# Nanobody design against the molybdopterin synthase sulfur carrier subunit from Chitinophagaceae

Target sequence: MQSFFRVKGQMMETTILFFGQLTDITGKSSIVFDTTGIQDTDQLKEKLYETYPALRNSKYIIAIDKELIAQAGKIKPGATIAFLPPFSGG

Starting nanobody, numbered sequentially along the chain: QVQLQESGGGLVQAGGSLRLSCAASERLDSLAVMGWFRQGPGKEREFAAAIALRIDIRYYADSVKGRFTISRDNDKNTVYLQMNSLKPDDTAVYYCAAGLNLRSWRLHRESEYDYWGQGTQVTVSS

Modelled complex:
Amino acid sequence: MQSFFRVKGQMMETTILFFGQLTDITGKSSIVFDTTGIQDTDQLKEKLYETYPALRNSKYIIAIDKELIAQAGKIKPGATIAFLPPFSGG
Amino acid sequence: QVQLQESGGGLVQAGGSLRLSCAASERLDSLAVMGWFRQGPGKEREFAAAIALRIDIRYYADSVKGRFTISRDNDKNTVYLQMNSLKPDDTAVYYCAAGLNLRSWRLHRESEYDYWGQGTQVTVSS
Repeated sequence: MQSFFRVKGQMMETTILFFGQLTDITGKSSIVFDTTGIQDTDQLKEKLYETYPALRNSKYIIAIDKELIAQAGKIKPGATIAFLPPFSGG
Repeated sequence: QVQLQESGGGLVQAGGSLRLSCAASERLDSLAVMGWFRQGPGKEREFAAAIALRIDIRYYADSVKGRFTISRDNDKNTVYLQMNSLKPDDTAVYYCAAGLNLRSWRLHRESEYDYWGQGTQVTVSS
């Protein structure tokens, strides 16, 4: 029996930050997440929901590298992505 | 009462760079948000850039994204707007604004800001 070893050329990891009540869902304020093959924040959300299903039913907004985004944003190697809860009084 | 003083405006050639400063009379850690708005000739005042100071989160208008960078120096109680690749359409009076409380993530709304500077003129020649 012969095994073939394939080395994937590049893996990508992304630091993800959770603020406020979102930490109750994730149990963590920060994670390092495997984002290999994930190109934008819409794809990232779907992968995160596999790990944290309750996040799908939560309201939040996203920042990439400390910049708020209004639409799906591209994820570059080394990016930091923050999930920010809405304001409850507002 | 928060006082805001803009500086750094002037005449610059298209393609050039300019850095605006906004000095606040209070510590930046006592403010929730600071932003830059601009009013071009014959136009309504429009949002350019903002920073949520407590968590260092920035937001930019689409028209300036990639060219303008907002930053701060806490020791000087000052926020900056670095403006690169300037275009004639960037010609405007630039106003600094500050909010005591962050009421929402709609940082482009003037209603988020309680205090305003008197403005500094930026003129970009072709």

Every structure and binding outcome here is computed, and none is measured.

## p.Ala32Gly + p.Arg54Glu + p.Glu110Arg

This variant's affinity probably rises above that of the starting design. The positions lie in CDR1, CDR2 and CDR3 respectively, and none holds a steady contact with the target before or after. However, binder Ile55, next to one replacement, now rests against target Phe19. The effect may be indirect, through loop shape, and no single replacement can be credited. All three carry forward as the incumbent, the best design so far.

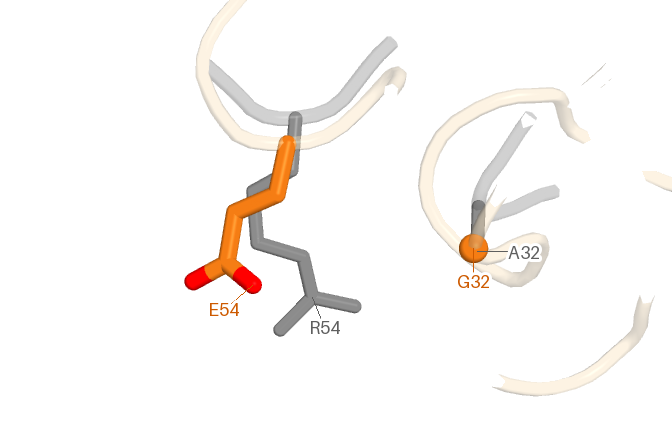
Binder p.Ala32Gly and p.Arg54Glu, with old side chains gray and new ones orange; target residues, blue in close-ups, are too distant to be drawn. Each close-up shows one of several predicted models, with close polar atoms joined by dashes; the text follows the consensus of the predictions, so the two can differ.

## p.Ile55Val + p.Arg58Pro + p.Ser104Trp

Prediction marks this variant as strongly affinity-lowering, and it is dropped. In the incumbent, CDR2 Arg58 pairs its backbone with those of target Lys66 and Leu68 and also hydrogen-bonds to the backbone of target Asp65. Proline has no amide hydrogen to donate, so it plausibly breaks that pairing. Valine also shortens the side chain reaching target Phe19, and tryptophan adds bulk where CDR3 Ser104 only grazes target Phe87. The variant cannot be placed reliably on the target, and the causes cannot be separated.

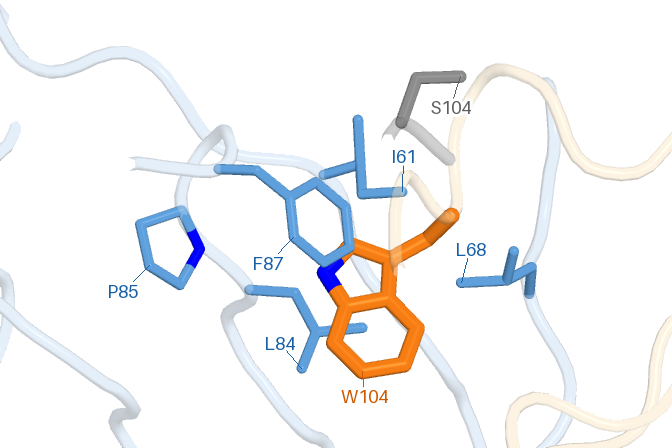
Binder p.Ser104Trp, overlaid on the earlier pose, with target Ile61, Leu68, Leu84, Pro85 and Phe87.

## p.Asp56Tyr + p.Arg58Glu

Introduced into the binder, these replacements give a predicted affinity that is severely compromised, with no dependable binding geometry. CDR2 Asp56 loses the charge behind its salt bridge to target Lys66. Glutamate at 58 could still pair through its backbone, but it brings negative charge near target Asp65 and Glu67, which may be unfavorable. Neither replacement is kept.

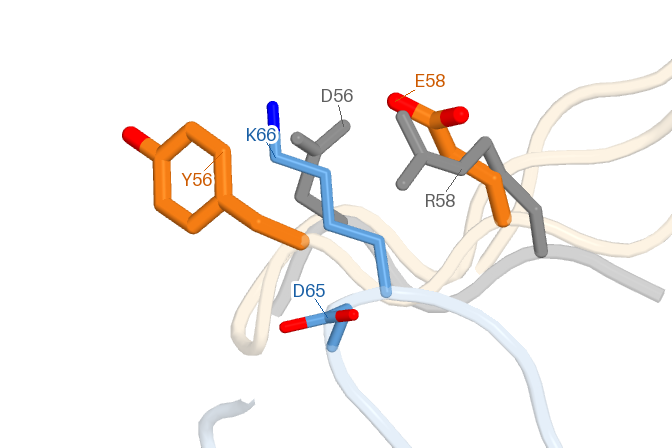
Binder p.Asp56Tyr and p.Arg58Glu with target Asp65 and Lys66.

## p.Asp56Phe

Set against the incumbent, this variant is predicted to be a roughly equivalent binder. The aspartate lies against target Lys66 and forms a salt bridge with it, whereas phenylalanine merely brushes it. Binder Ile55 also loses target Phe19, and binder Ile57 loses target Ala63. The salt bridge therefore seems dispensable, which points suspicion in the previous step toward Glu58, although tyrosine is not tested alone. The incumbent stands.

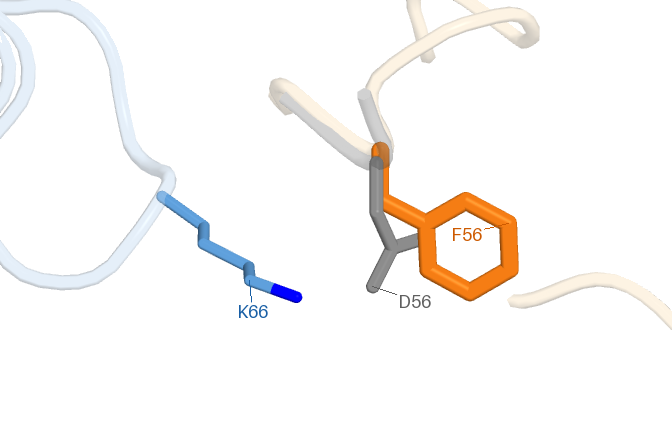
Binder p.Asp56Phe beside target Lys66.

## p.Leu102Arg + p.Ser104Gly

This variant's affinity probably sinks far below the incumbent's, and no trustworthy complex emerges. CDR3 Leu102 normally sits against target Phe87, a good match of aliphatic and aromatic surfaces. Arginine puts a charge at that contact, while glycine at 104 may loosen the loop. Either could contribute, and both are discarded.

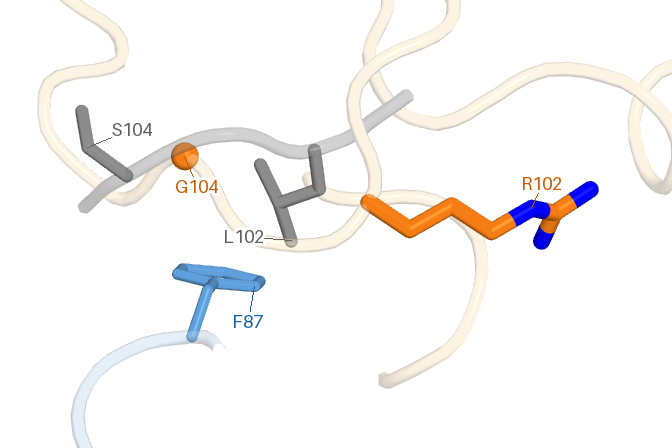
Binder p.Leu102Arg and p.Ser104Gly, overlaid on the earlier pose, with target Phe87.

## p.Asp56Glu + p.Ile57Asp + p.Ser104Asp

This variant is computed to be sharply affinity-lowering and is set aside without a settled pose. In the incumbent, CDR2 Ile57 nestles among target Ala63, Lys66 and Leu68. Aspartate there would bury a charge against largely nonpolar surface, a likely cost. The step also lengthens the acid facing target Lys66 and adds another near target Phe87, so position 57 is only the leading suspect.

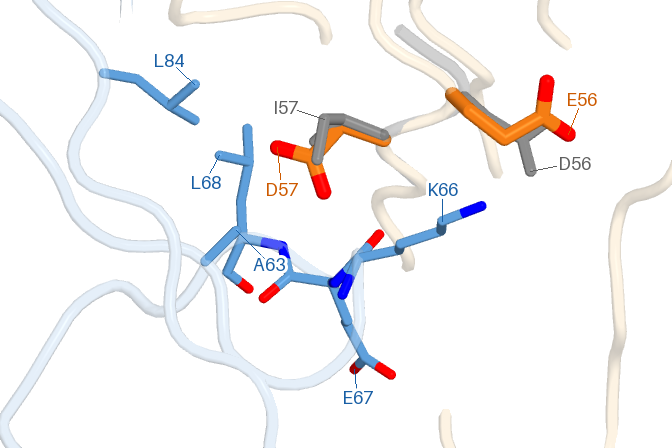
Binder p.Asp56Glu and p.Ile57Asp, overlaid on the earlier pose, with target Ala63, Lys66, Glu67, Leu68 and Leu84.

## p.Asp56Glu + p.Leu107Val

With these replacements, the binder's expected affinity is badly compromised and its placement becomes uncertain. Both look conservative. Glutamate retains the charge that pairs with target Lys66, and valine remains hydrophobic, but it may be too short to reach target Leu68 as CDR3 Leu107 does. Since position 56 tolerates phenylalanine, the shortening is a plausible cause, though a poorly fitting glutamate is not excluded. The incumbent is unchanged.

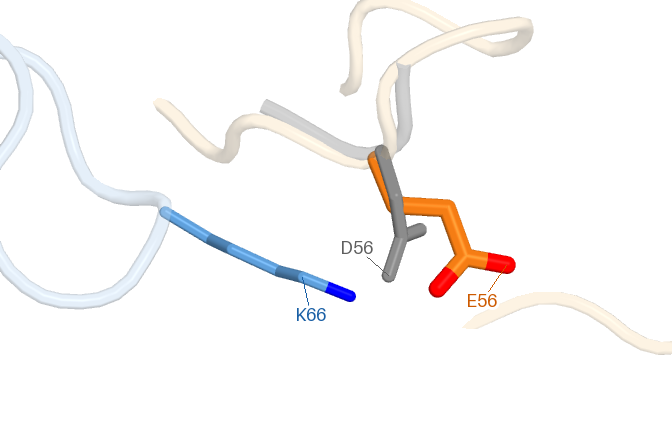
Binder p.Asp56Glu, overlaid on the earlier pose, with target Lys66.

## p.Asp29Ser + p.Val33Leu

Compared with the incumbent, this variant is predicted to be a stronger binder. Neither CDR1 position touches the target consistently, before or after. Elsewhere, binder Ile55 slips off target Phe19, and binder Asp56 no longer lies as closely against target Lys66. The contacts do not explain the gain. Both replacements enter the new incumbent.

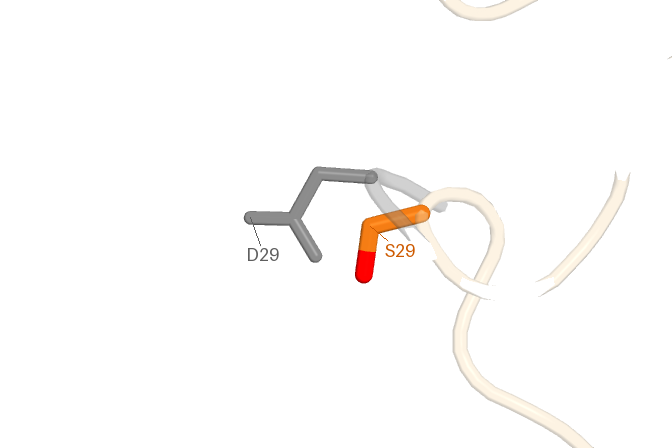
Binder p.Asp29Ser, with no target residue near enough to draw.

## p.Gly99Ala + p.Arg110Glu

This variant's affinity probably stays about level with the incumbent's. Both CDR3 positions remain without lasting target contacts. Restoring the original glutamate at 110 at no evident cost suggests that its charge matters little, unless the alanine compensates. The incumbent retains Gly99 and Arg110.

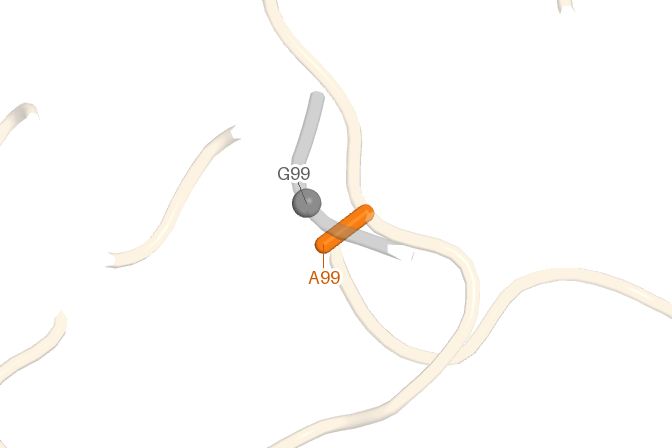
Binder p.Gly99Ala, with no target residue within drawing range.

## p.Ile57Tyr + p.Arg58Tyr + p.Trp105Tyr

The prediction classes this variant as heavily affinity-lowering, with no convincing pose, and it is not adopted. CDR3 Trp105 spans target Ile61, Leu68, Leu84 and Phe87 and hydrogen-bonds to the backbone of target Pro85. Tyrosine is aromatic too, but its smaller ring and differently placed donor are unlikely to do both jobs. The two CDR2 tyrosines may also crowd the segment that pairs with target Lys66 and Leu68.

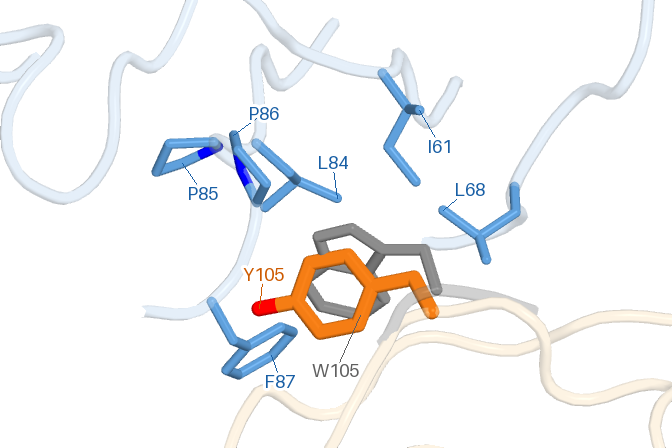
Binder p.Trp105Tyr, overlaid on the earlier pose, with target Ile61, Leu68, Leu84, Pro85, Pro86 and Phe87.

## p.Ile57Val + p.Ser104Asp + p.Trp105Ala

Placed in the binder, this set gives a modelled affinity that is greatly compromised, and no stable placement is found. Alanine removes the whole indole at 105, presumably leaving the target's hydrophobic patch uncovered and its Pro85 without a partner. Valine at 57 offers less surface to target Lys66 and Leu68, and Asp104 again brings charge near target Phe87. None carries forward.

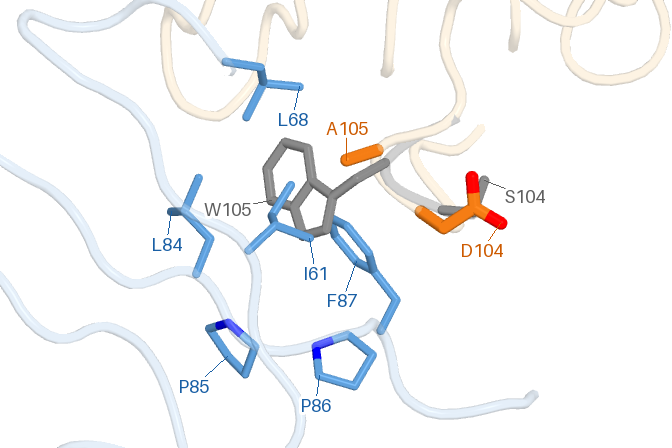
Binder p.Ser104Asp and p.Trp105Ala, overlaid on the earlier pose, with target Ile61, Leu68, Leu84, Pro85, Pro86 and Phe87.

## p.Ala52Asn + p.Leu102Ile + p.Trp105Leu

Next to the incumbent, this variant is predicted to be a far weaker binder, with an unresolved pose, and it is dropped. Leucine keeps position 105 nonpolar but lacks the indole's breadth and its hydrogen bond to target Pro85, so hydrophobicity alone may not suffice. Isoleucine at 102 also reshapes the side chain meeting target Phe87. CDR2 Ala52 has no steady target contact, so any effect of asparagine there is unclear.

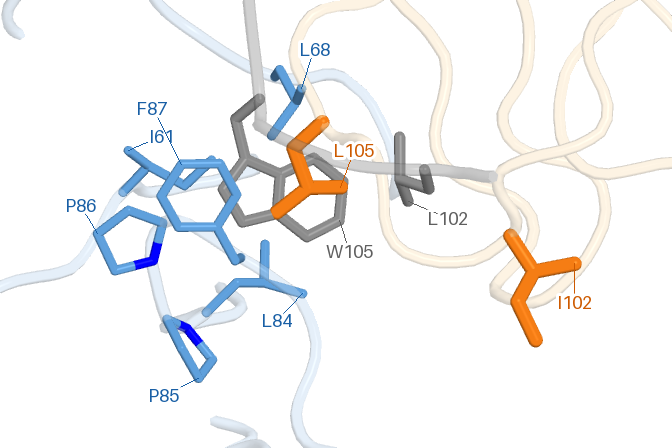
Binder p.Leu102Ile and p.Trp105Leu with target Ile61, Leu68, Leu84, Pro85, Pro86 and Phe87.

## p.Ile55Leu

This variant's affinity probably climbs above the incumbent's. Isoleucine at this CDR2 position only skims target Leu84, whereas leucine settles against target Phe19. Binder Arg58 also regains its hydrogen bond to the backbone of target Asp65 and now leans on target Lys66. Leucine branches farther from the backbone, which may let it reach the ring while the loop seats better. The gain belongs to this lone replacement, and the variant becomes the incumbent.

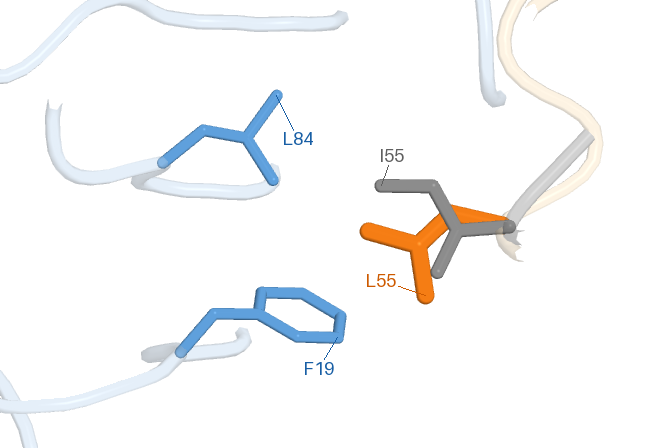
Binder p.Ile55Leu with target Phe19 and Leu84.

## p.Leu55Ile + p.Asn101Arg + p.His108Asp

This variant is predicted to be affinity-lowering. Back as isoleucine, position 55 loses target Phe19 and finds no other steady partner. CDR3 positions 101 and 108 make no regular target contact in either form. The decline mirrors the previous step and fits a preference for leucine, although the new charges may contribute. The incumbent keeps Leu55.

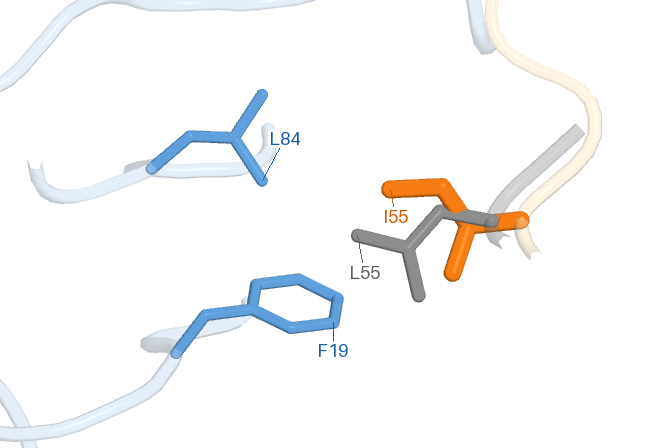
Binder p.Leu55Ile with target Phe19 and Leu84.

## p.Tyr59Glu

On its own, this replacement leaves the predicted affinity severely compromised, and the complex can no longer be modelled with confidence. CDR2 Tyr59 lies against target Leu68, which binder Ile57, Trp105 and Leu107 also contact. Glutamate trades a broad ring for a charge beside this nonpolar cluster, likely disrupting it. The loss is attributable to this position alone, and Tyr59 stays.

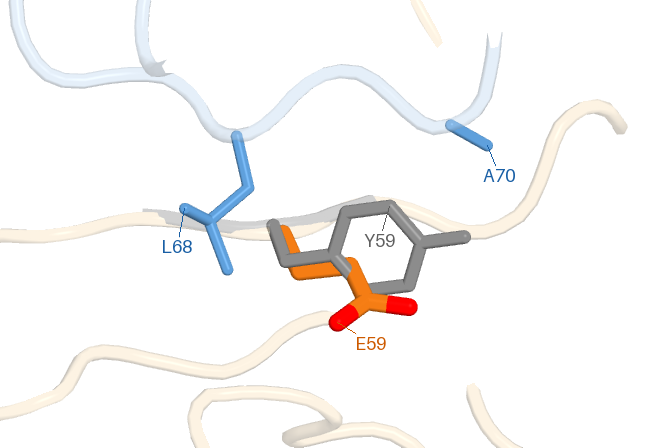
Binder p.Tyr59Glu, overlaid on the earlier pose, with target Leu68 and Ala70.

## p.Leu55Trp + p.Asp56Tyr + p.Trp105Leu

Relative to the incumbent, this variant is expected to be a much weaker binder, and no credible pose is obtained. Tryptophan may be too large for the spot Leu55 occupies against target Phe19, and tyrosine forfeits the salt bridge to target Lys66. Leucine at 105 again removes the indole from the hydrophobic patch, a likely contributor that is not isolated. The incumbent stands.

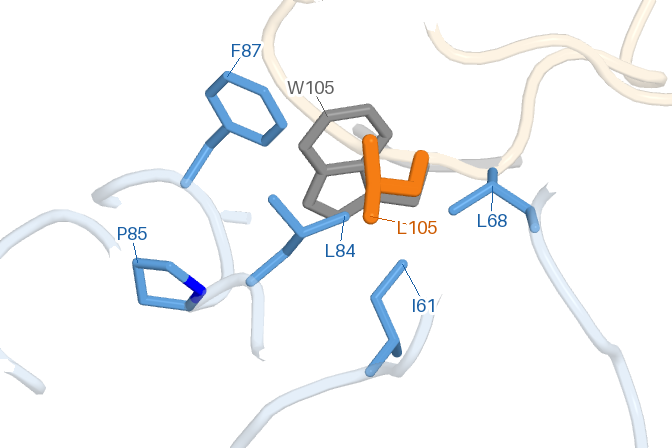
Binder p.Trp105Leu, overlaid on the earlier pose, with target Ile61, Leu68, Leu84, Pro85 and Phe87.

## The final design

The best design overall is the p.Ile55Leu incumbent: QVQLQESGGGLVQAGGSLRLSCAASERLSSLGLMGWFRQGPGKEREFAAAIALELDIRYYADSVKGRFTISRDNDKNTVYLQMNSLKPDDTAVYYCAAGLNLRSWRLHRRSEYDYWGQGTQVTVSS

It carries p.Asp29Ser + p.Ala32Gly + p.Val33Leu + p.Arg54Glu + p.Ile55Leu + p.Glu110Arg. It is predicted to bind far better than the starting nanobody, with moderate confidence in the modelled interface.

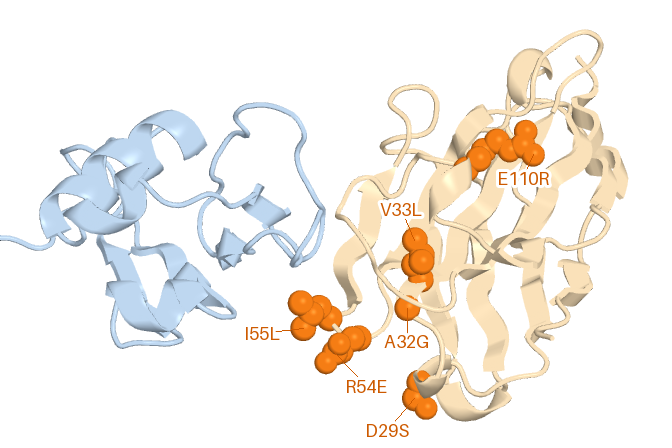
The final complex, with the target pale blue, the binder pale orange and side chains that differ from the start as orange spheres.

## What the target asks of a binder

The predictions favor nonpolar cover for target Leu68 and the surface formed by Ile61, Leu84 and Phe87. Binder Trp105 spans all of these and hydrogen-bonds to the backbone of target Pro85. Around it, binder Ile57, Tyr59 and Leu107 contact target Leu68, and binder Leu102 meets target Phe87. Every variant altering these five binder positions fares far worse, though only Tyr59 is tested alone. At binder position 55, leucine is favored over isoleucine for reaching target Phe19.

Along the target loop from Asp65 to Leu68, the predictions favor backbone pairing through binder Arg58, with framework Tyr60 against target Glu67. The salt bridge from binder Asp56 to target Lys66 appears optional. The changes to avoid are charges within the nonpolar cluster, smaller side chains at 105 or 107, and proline or an acid at 58, with the caveat that most are judged only in combination. Replacements outside the contact surface, in CDR1 and beside Leu55, accompany the other predicted gains, but their individual contributions remain unknown.